The target is a bacterial anti-sigma factor antagonist.

Target sequence: MDFKIEKSDGTARVVILESRIDVGNAERFKKILADCTKKGHYDVVVDLRNVEFMDSSGLGALVFGLREIKHRHGELKVSGLSKHVSSMFKVTRLDRIFKIV

Starting binder sequence: MSVEEKIEELFKKYRKKLLEEAKSFEEGVDRLADDPEFQNKPVKIAIEDAKKNGESEEEIEEKVLAVRIALASKLRDLYEELQKNQ

Predicted complex (target, then binder):
């Protein structure tokens, strides 16, 4: 999974460079998010600006990341939701769980 | 009835109506996202299953989300299949 991290003092913006998050890369996505707190990043923004598609595996990985970061007393936010991904968030009520910036 | 069977039954209830009223995944979402019955059924399914298994409040919340994600995936798959047949 292609991504980049834009860092500042304890804050990380994780920019996903893939157009899809699905079963083929969801485990990599999980690991990326879980590793943020191991690297000292407790304020995390997952930037989905390039992501045009997410399935149940992708959404599940994002929720896993939220839980891992919150367990470490951090915060996970999301940004850059495409029309499709926004609809997935809306119908699952993930838009009420995640802070969208 | 298993959680999976309950999910399928709930989706089947909406499938015919959605095909008549919405032409895209996004239109289907617009009709269902604020529908109290559609949004409350996943909670009911999760609570009923949790009573059988002695699950915690946190485990119920996880199951509600899993049920909602499964329904959303079935909704998207429905409209993807329709587009392939055009």
């Amino acid at each position: 999974m292609d991504f980049k991290i834009e860092k500042s003092d304890g804050t990380a913006r994780v920019v996903i460079l893939e157009s899809r998050i699905d079963v083929g890369n969801a485990e990599r996505f999980k690991k990326i998010l879980a590793d943020c707190t191991k690297k000292g990043h407790y304020d995390v923004v997952v930037d989905l600006r390039n992501v045009e598609f997410m399935d149940s595996s992708g959404l599940g990985a994002l929720v896993f990341g939220l839980r891992e970061i919150k367990h470490r007393h951090g915060e996970l936010k999301v940004s850059g939701l495409s029309k499709h991904v926004s609809s997935m968030f809306k119908v699952t009520r993930l838009d009420r769980i995640f802070k969208i910036v | 009835m298993s959680v999976e069977e309950k999910i399928e039954e709930l989706f089947k209830k909406y499938r015919k109506k959605l095909l008549e009223e919405a032409k895209s995944f996004e239109e289907g979402v617009d009709r269902l996202a604020d529908d109290p019955e559609f949004q409350n059924k996943p909670v009911k399914i999760a609570i009923e299953d949790a009573k059988k298994n002695g699950e915690s409040e946190e485990e119920i919340e996880e199951k509600v989300l899993a049920v909602r994600i499964a329904l959303a995936s079935k909704l998207r798959d429905l409209y993807e299949e329709l587009q392939k047949n055009q």

All structures and binding outcomes described here are computed predictions, not measurements.

## Variant 1: E20K

E20 sits in the binder's first helix and has no steady contact with the target. With lysine in its place, the design is predicted to bind better. K20 also stays clear of the interface, although binder D30 trades its salt bridge with target K90 for a hydrogen bond to S87. The contacts offer no direct explanation for the gain. This variant becomes the parent sequence, which changes only when another outperforms it.

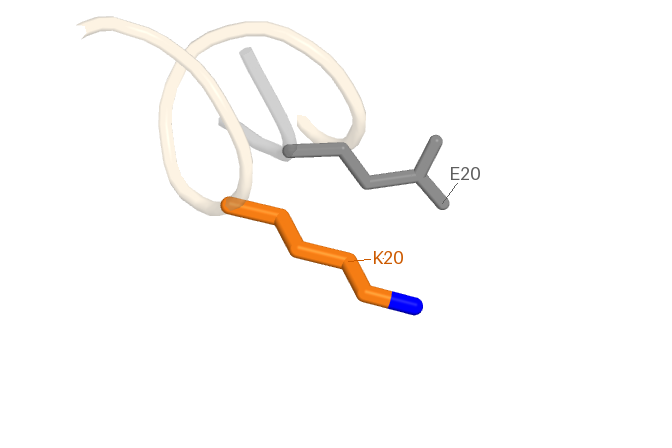
E20K, with the old binder overlaid on the new pose, the old side chain gray and the new one orange; target residues, blue in other close-ups, are too distant to appear. Only one of the repeated predictions is pictured each time, with dashes for its possible hydrogen bonds; some don't hold up in repeat predictions, and the text doesn't count them.

## Variant 2: V29A and P36E

Binder V29, in helix 2, rests against target S87 and V91, while P36, in helix 3, has no regular partner. Replacing both gives a variant predicted to bind worse, so the parent sequence stays. The smaller A29 still reaches S87 and V91, and E36 forms a salt bridge with target R93. Other helix 2 contacts slip away, which may outweigh that bridge, but neither replacement can be singled out.

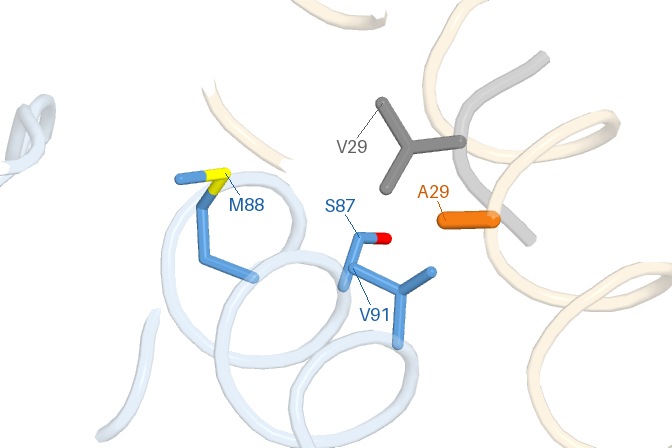
V29A beside target S87, M88 and V91.

## Variant 3: P36E

Here the noncontacting P36 becomes glutamate on its own. The variant is predicted to bind far worse and is dropped. E36 finds no lasting partner this time, so the contacts leave the loss unexplained. Proline's rigid backbone may help shape helix 3. The milder loss in variant 2 suggests that V29A was softening the damage.

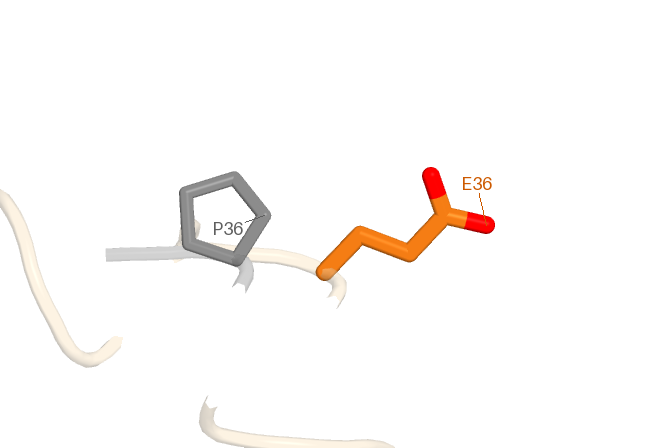
P36E, with no target residue near enough to show.

## Variant 4: F25H and E62Q

In helix 2, binder F25 lies against target H84 and M88, and in helix 4, E62 forms a salt bridge with target R67. Predicted binding is far worse with the two replaced, and neither is kept. The binder cannot be placed reliably on the target. Histidine may be too polar beside M88, and glutamine removes a charge, but their effects cannot be separated.

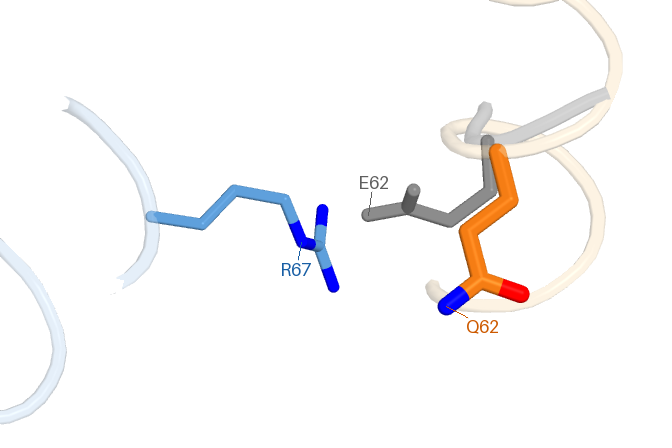
E62Q and target R67.

## Variant 5: Q39H and E62L

Binder Q39, in helix 3, hydrogen-bonds to the backbone of target V91 and leans on R93. It becomes histidine, while E62, the partner of target R67, becomes leucine. This pair is predicted to bind far worse and is set aside. No dependable binding arrangement emerges, and disrupting either polar interaction could be responsible.

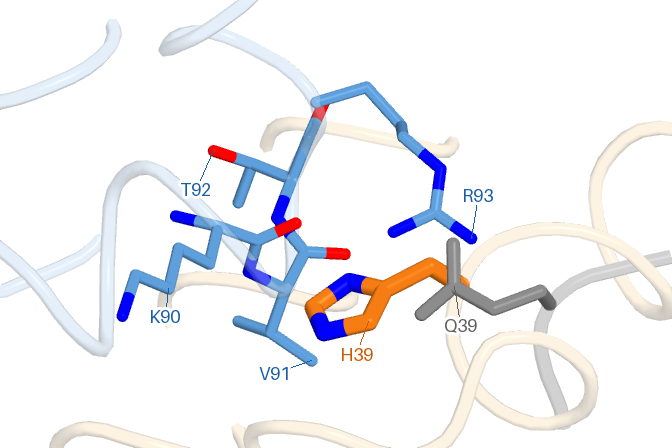
Q39H near target V91 and R93, with the variant overlaid on the parent's pose.

## Variant 6: Q39H

This variant changes only Q39, the binder's link to the target backbone at V91. It is predicted to bind far worse, again with an uncertain placement, and Q39 stays. Q39H is thus sufficient for a large loss without E62L. Histidine's rigid ring probably cannot put a hydrogen-bonding group where glutamine's flexible side chain does.

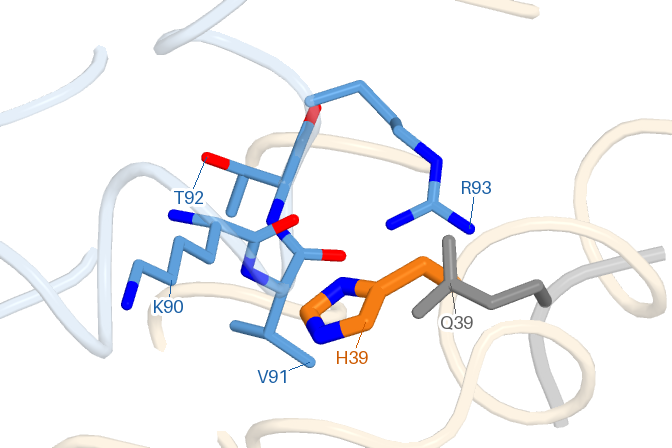
Q39H alone, overlaid on the parent's pose beside target K90, V91, T92 and R93.

## Variant 7: E8D

E8, in binder helix 1, makes no consistent target contact, and aspartate shortens it by a carbon while keeping its charge. The result is predicted to bind far worse and is discarded. D8 stays off the interface, but binder D30 loses its bond to target S87, and binder Y79 leaves target F53. Aspartate suits helices less well than glutamate, so an indirect structural effect is possible.

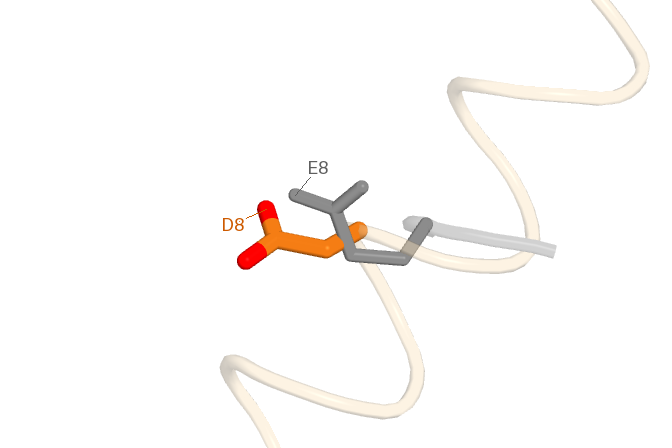
E8D, with no target residue within drawing distance.

## Variant 8: L65A, L75P and Y79F

These replacements all fall in binder helix 4, where L65 touches target V63 and I97, L75 touches M88, and Y79 touches F53 and H84. Together they make predicted binding far worse, and none is retained. The binder's position becomes uncertain. Proline could distort the helix and alanine removes hydrophobic bulk, though no replacement is tested separately.

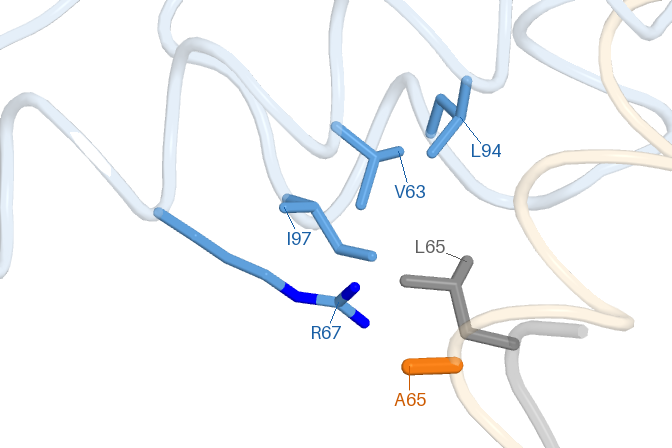
L65A overlaid on the parent's pose, near target V63, L94 and I97.

## Variant 9: A33D and L65F

Binder A33, in helix 2, nestles against target K90 and V91, and its backbone hydrogen-bonds to R93. Binder L65 meets target V63 and I97. With both enlarged, the design is predicted to bind far worse and is not kept.

D33 retains only K90, while F65 reaches target L59, G60, V63 and L94. The binder shifts, and its Q39 loses the bond to target V91. A charge beside valine, an oversized ring, or both may be to blame.

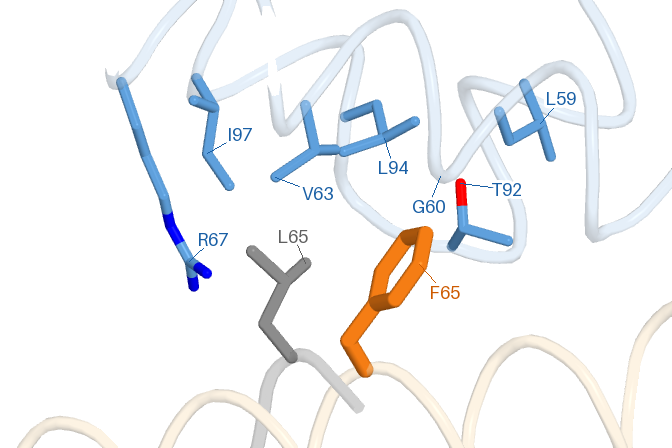
L65F among target residues including L59, G60, V63 and L94.

## Variant 10: M1P

M1, in the loop that starts the binder, has no stable target contact. A proline here is predicted to make binding far worse, so methionine remains. P1 does not engage the target either. Elsewhere, binder R76 loses its salt bridge to target D55 and binder Y79 leaves target F53, but how the replacement would cause this is unclear.

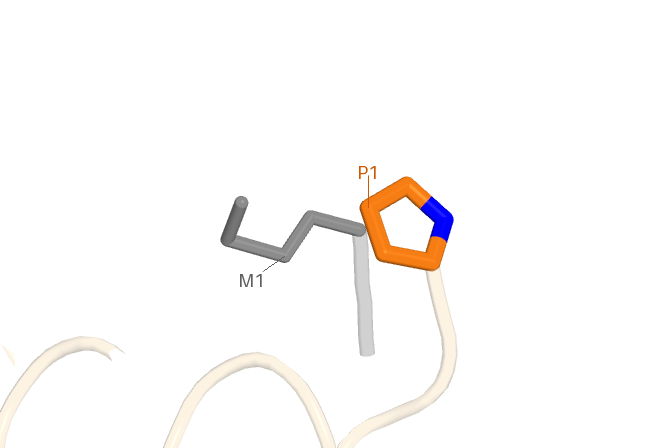
M1P, with the old binder overlaid on the new pose and no target residue nearby.

## Variant 11: K16E, Q39H and E62L

Binder K16, in helix 1, lacks a steady partner, whereas Q39 engages target V91 and R93, and E62 pairs with target R67. The variant is predicted to bind far worse and is dropped. Its placement is too uncertain to assign contacts. Reversing the charge at position 16 evidently fails to rescue the pair from variant 5.

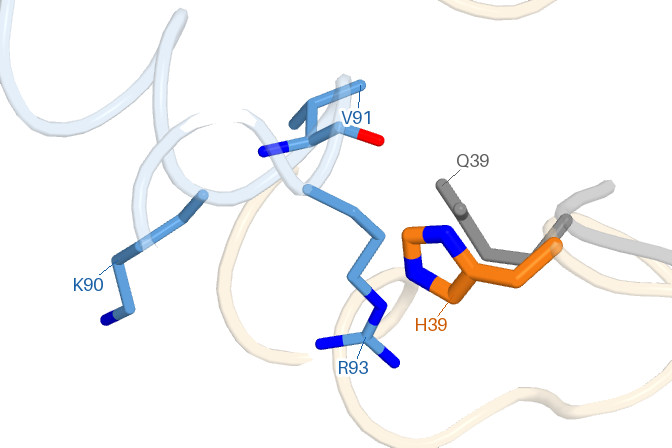
Q39H with target K90, V91 and R93.

## Variant 12: Q39H and R76Q

Binder R76, in helix 4, forms a salt bridge with target D55 but also sits near the positive charge of target R20. It is replaced along with Q39, the partner of target V91. The combination is predicted to bind worse and is not adopted, though the loss is smaller than with Q39H alone.

H39 touches V91 and hydrogen-bonds to R93 but lacks the backbone bond. Q76 settles against target F53, H84 and M88, hydrogen-bonding to H84. R76Q appears to compensate in part, perhaps by easing repulsion from R20.

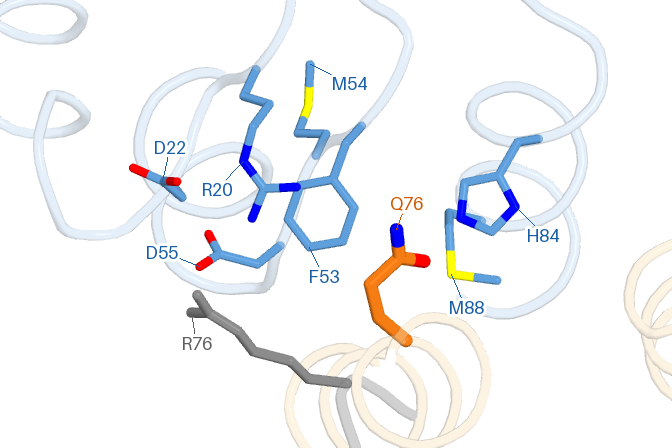
R76Q amid target residues including R20, F53, D55, H84 and M88.

## Variant 13: E62V, L65I and Y79F

Along binder helix 4, E62 pairs with target R67, L65 contacts V63 and I97, and Y79 contacts F53 and H84. Predicted binding is far worse after these replacements, leaving the parent sequence unchanged. V62 touches R67 without a salt bridge, I65 keeps leucine's partners, and F79 loses steady contact. Helix 2 also gives up contacts, so the cause may be spread across the interface.

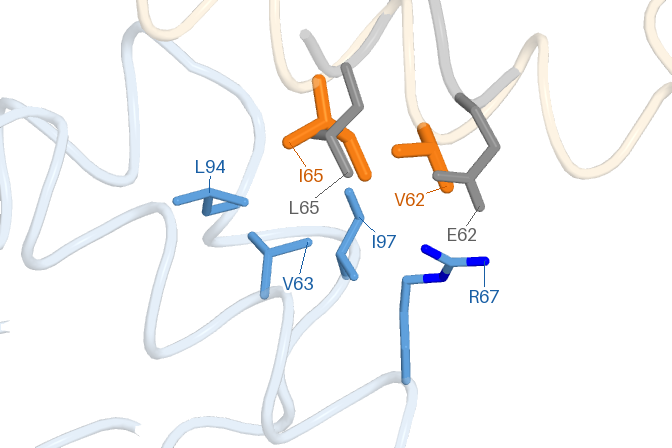
L65I and E62V facing target V63, R67, L94 and I97.

## Variant 14: V29A and R76Q

This variant trims binder V29, next to target S87 and V91, and neutralizes binder R76, near target D55 and R20. It is predicted to bind better and becomes the parent sequence, with K20 carried along.

A29 keeps valine's partners. Q76 lies against target F53, D55 and M88 and hydrogen-bonds to H84 and the M54 backbone. Helix 4 also gains contacts with target M88, T92 and L94, although binder Y79 disengages. Smaller side chains may let the helices seat more snugly, consistent with each replacement having softened an earlier loss.

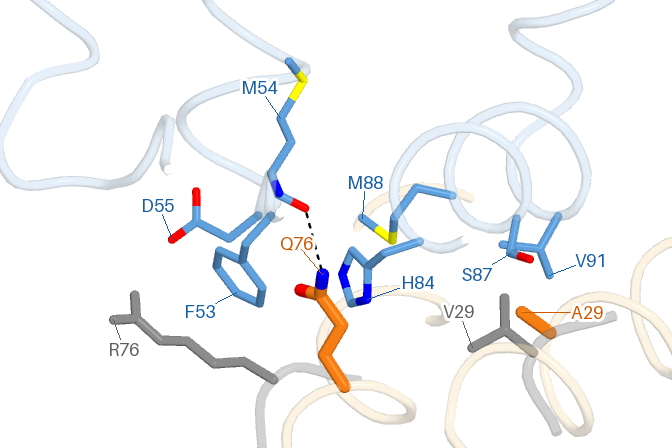
R76Q and V29A with target residues including F53, M54, H84, S87 and V91.

## Variant 15: E62K, L65F and R68Y

In the parent's helix 4, E62 now simply touches target R67, L65 meets V63, L94 and I97, and R68 lies along T92 and R93. The variant is predicted to bind far worse and is discarded.

K62 puts a positive side chain against R67, F65 contacts G60 in place of I97, and Y68 hydrogen-bonds to R93. Binder Q39 loses its bond to target V91, as in variant 9. That casts suspicion on the shared L65F without isolating it.

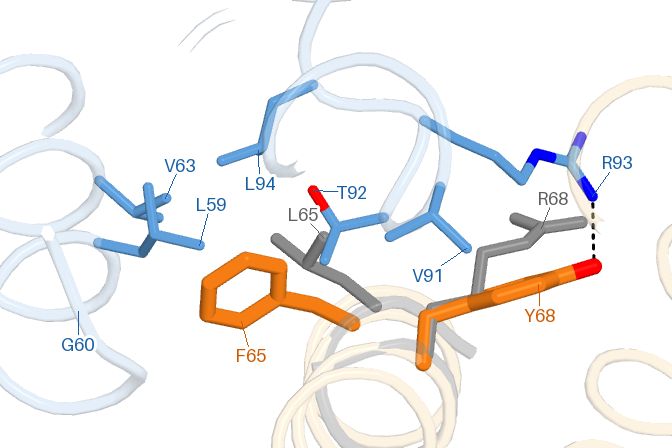
L65F and R68Y near target residues including G60, V63, T92 and R93.

## Variant 16: F25L, D30E and R68E

Binder F25 rests on target H84 and M88, D30 forms a salt bridge with K83 and a hydrogen bond to S87, and R68 touches T92 and R93. With these replaced, the design is predicted to bind far worse, and the parent sequence stands.

The binder adopts a different pose: L25 meets target V91, E30 pairs with K90, and E68 pairs with R93 and R96. The new salt bridges apparently cannot make up for the original fit.

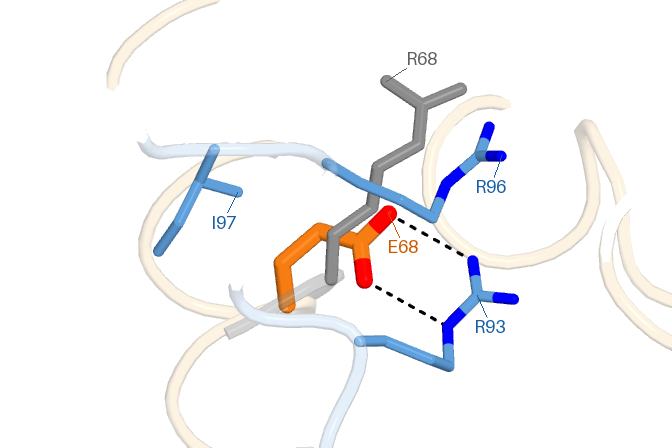
R68E with target R93, R96 and I97, the old binder overlaid on the new pose.

## Variant 17: E62L, L65I and E80A

In binder helix 4, E62 touches target R67, L65 contacts V63, L94 and I97, and E80 only grazes F53. This variant is predicted to bind better, and all its replacements are kept.

L62 lies against R67, which gains a salt bridge from binder E58. I65 holds V63 and I97, and A80 has no steady contact. Leucine may suit the hydrocarbon stem of R67 while E58 satisfies its charge. Credit cannot be assigned, however, and both E62L and L65I also appear in losing combinations.

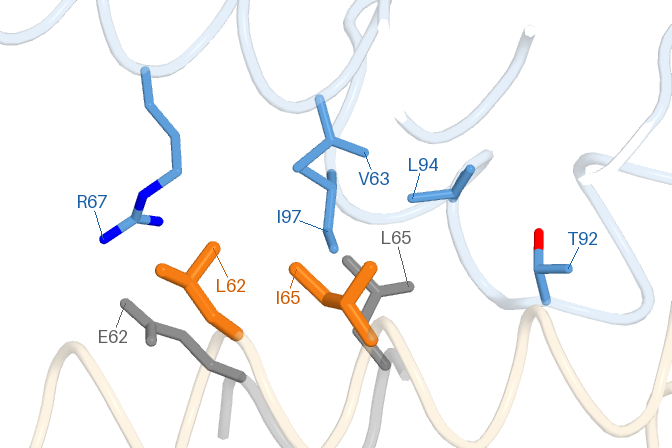
L65I and E62L beside target residues including V63, R67 and I97.

## What the predictions favor

Variant 17 is the best design overall. It carries E20K, V29A, E62L, L65I, R76Q and E80A, has a confidently modelled interface, and is predicted to bind far better than the starting binder.

Final binder sequence: MSVEEKIEELFKKYRKKLLKEAKSFEEGADRLADDPEFQNKPVKIAIEDAKKNGESEEEIELKVIAVRIALASKLQDLYAELQKNQ

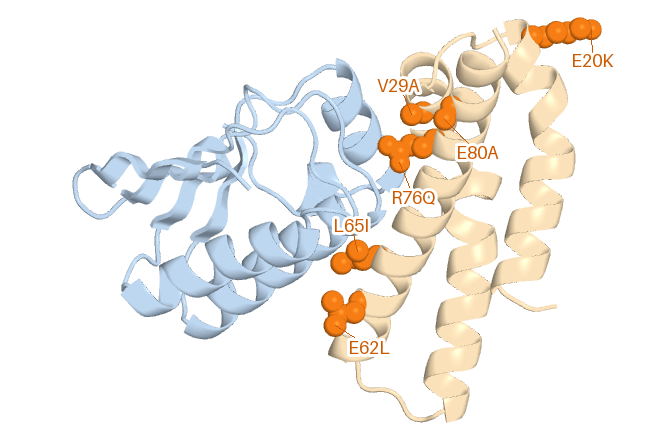
The final complex, with the target pale blue, the binder pale orange and side chains that differ from the start as orange spheres.

The predictions favor a binder that covers the target's hydrophobic surface closely. Binder F25 supplies an aromatic ring against target H84 and M88, and F38 another against V91. Small alanines at binder positions 29, 33 and 72 fit along the target helix from S87 to V91, while aliphatic I65 and I69 cover target V63, I97 and L59.

The favored polar anchors are neutral glutamines: binder Q39 bonds to the target backbone at V91, and Q76 to the M54 backbone and H84. At the edges, binder E26 and D30 hydrogen-bond to target H84 and S87, and binder L62 and E58 share target R67.

The predictions argue against histidine at binder position 39 and glutamate at 36. With less certainty, since they come only in combinations, they also disfavor phenylalanine at 65, aspartate at 33, replacing F25 and putting proline in helix 4. Added salt bridges do not guarantee better predicted binding, and E8D and M1P show that replacements away from the interface can be costly too.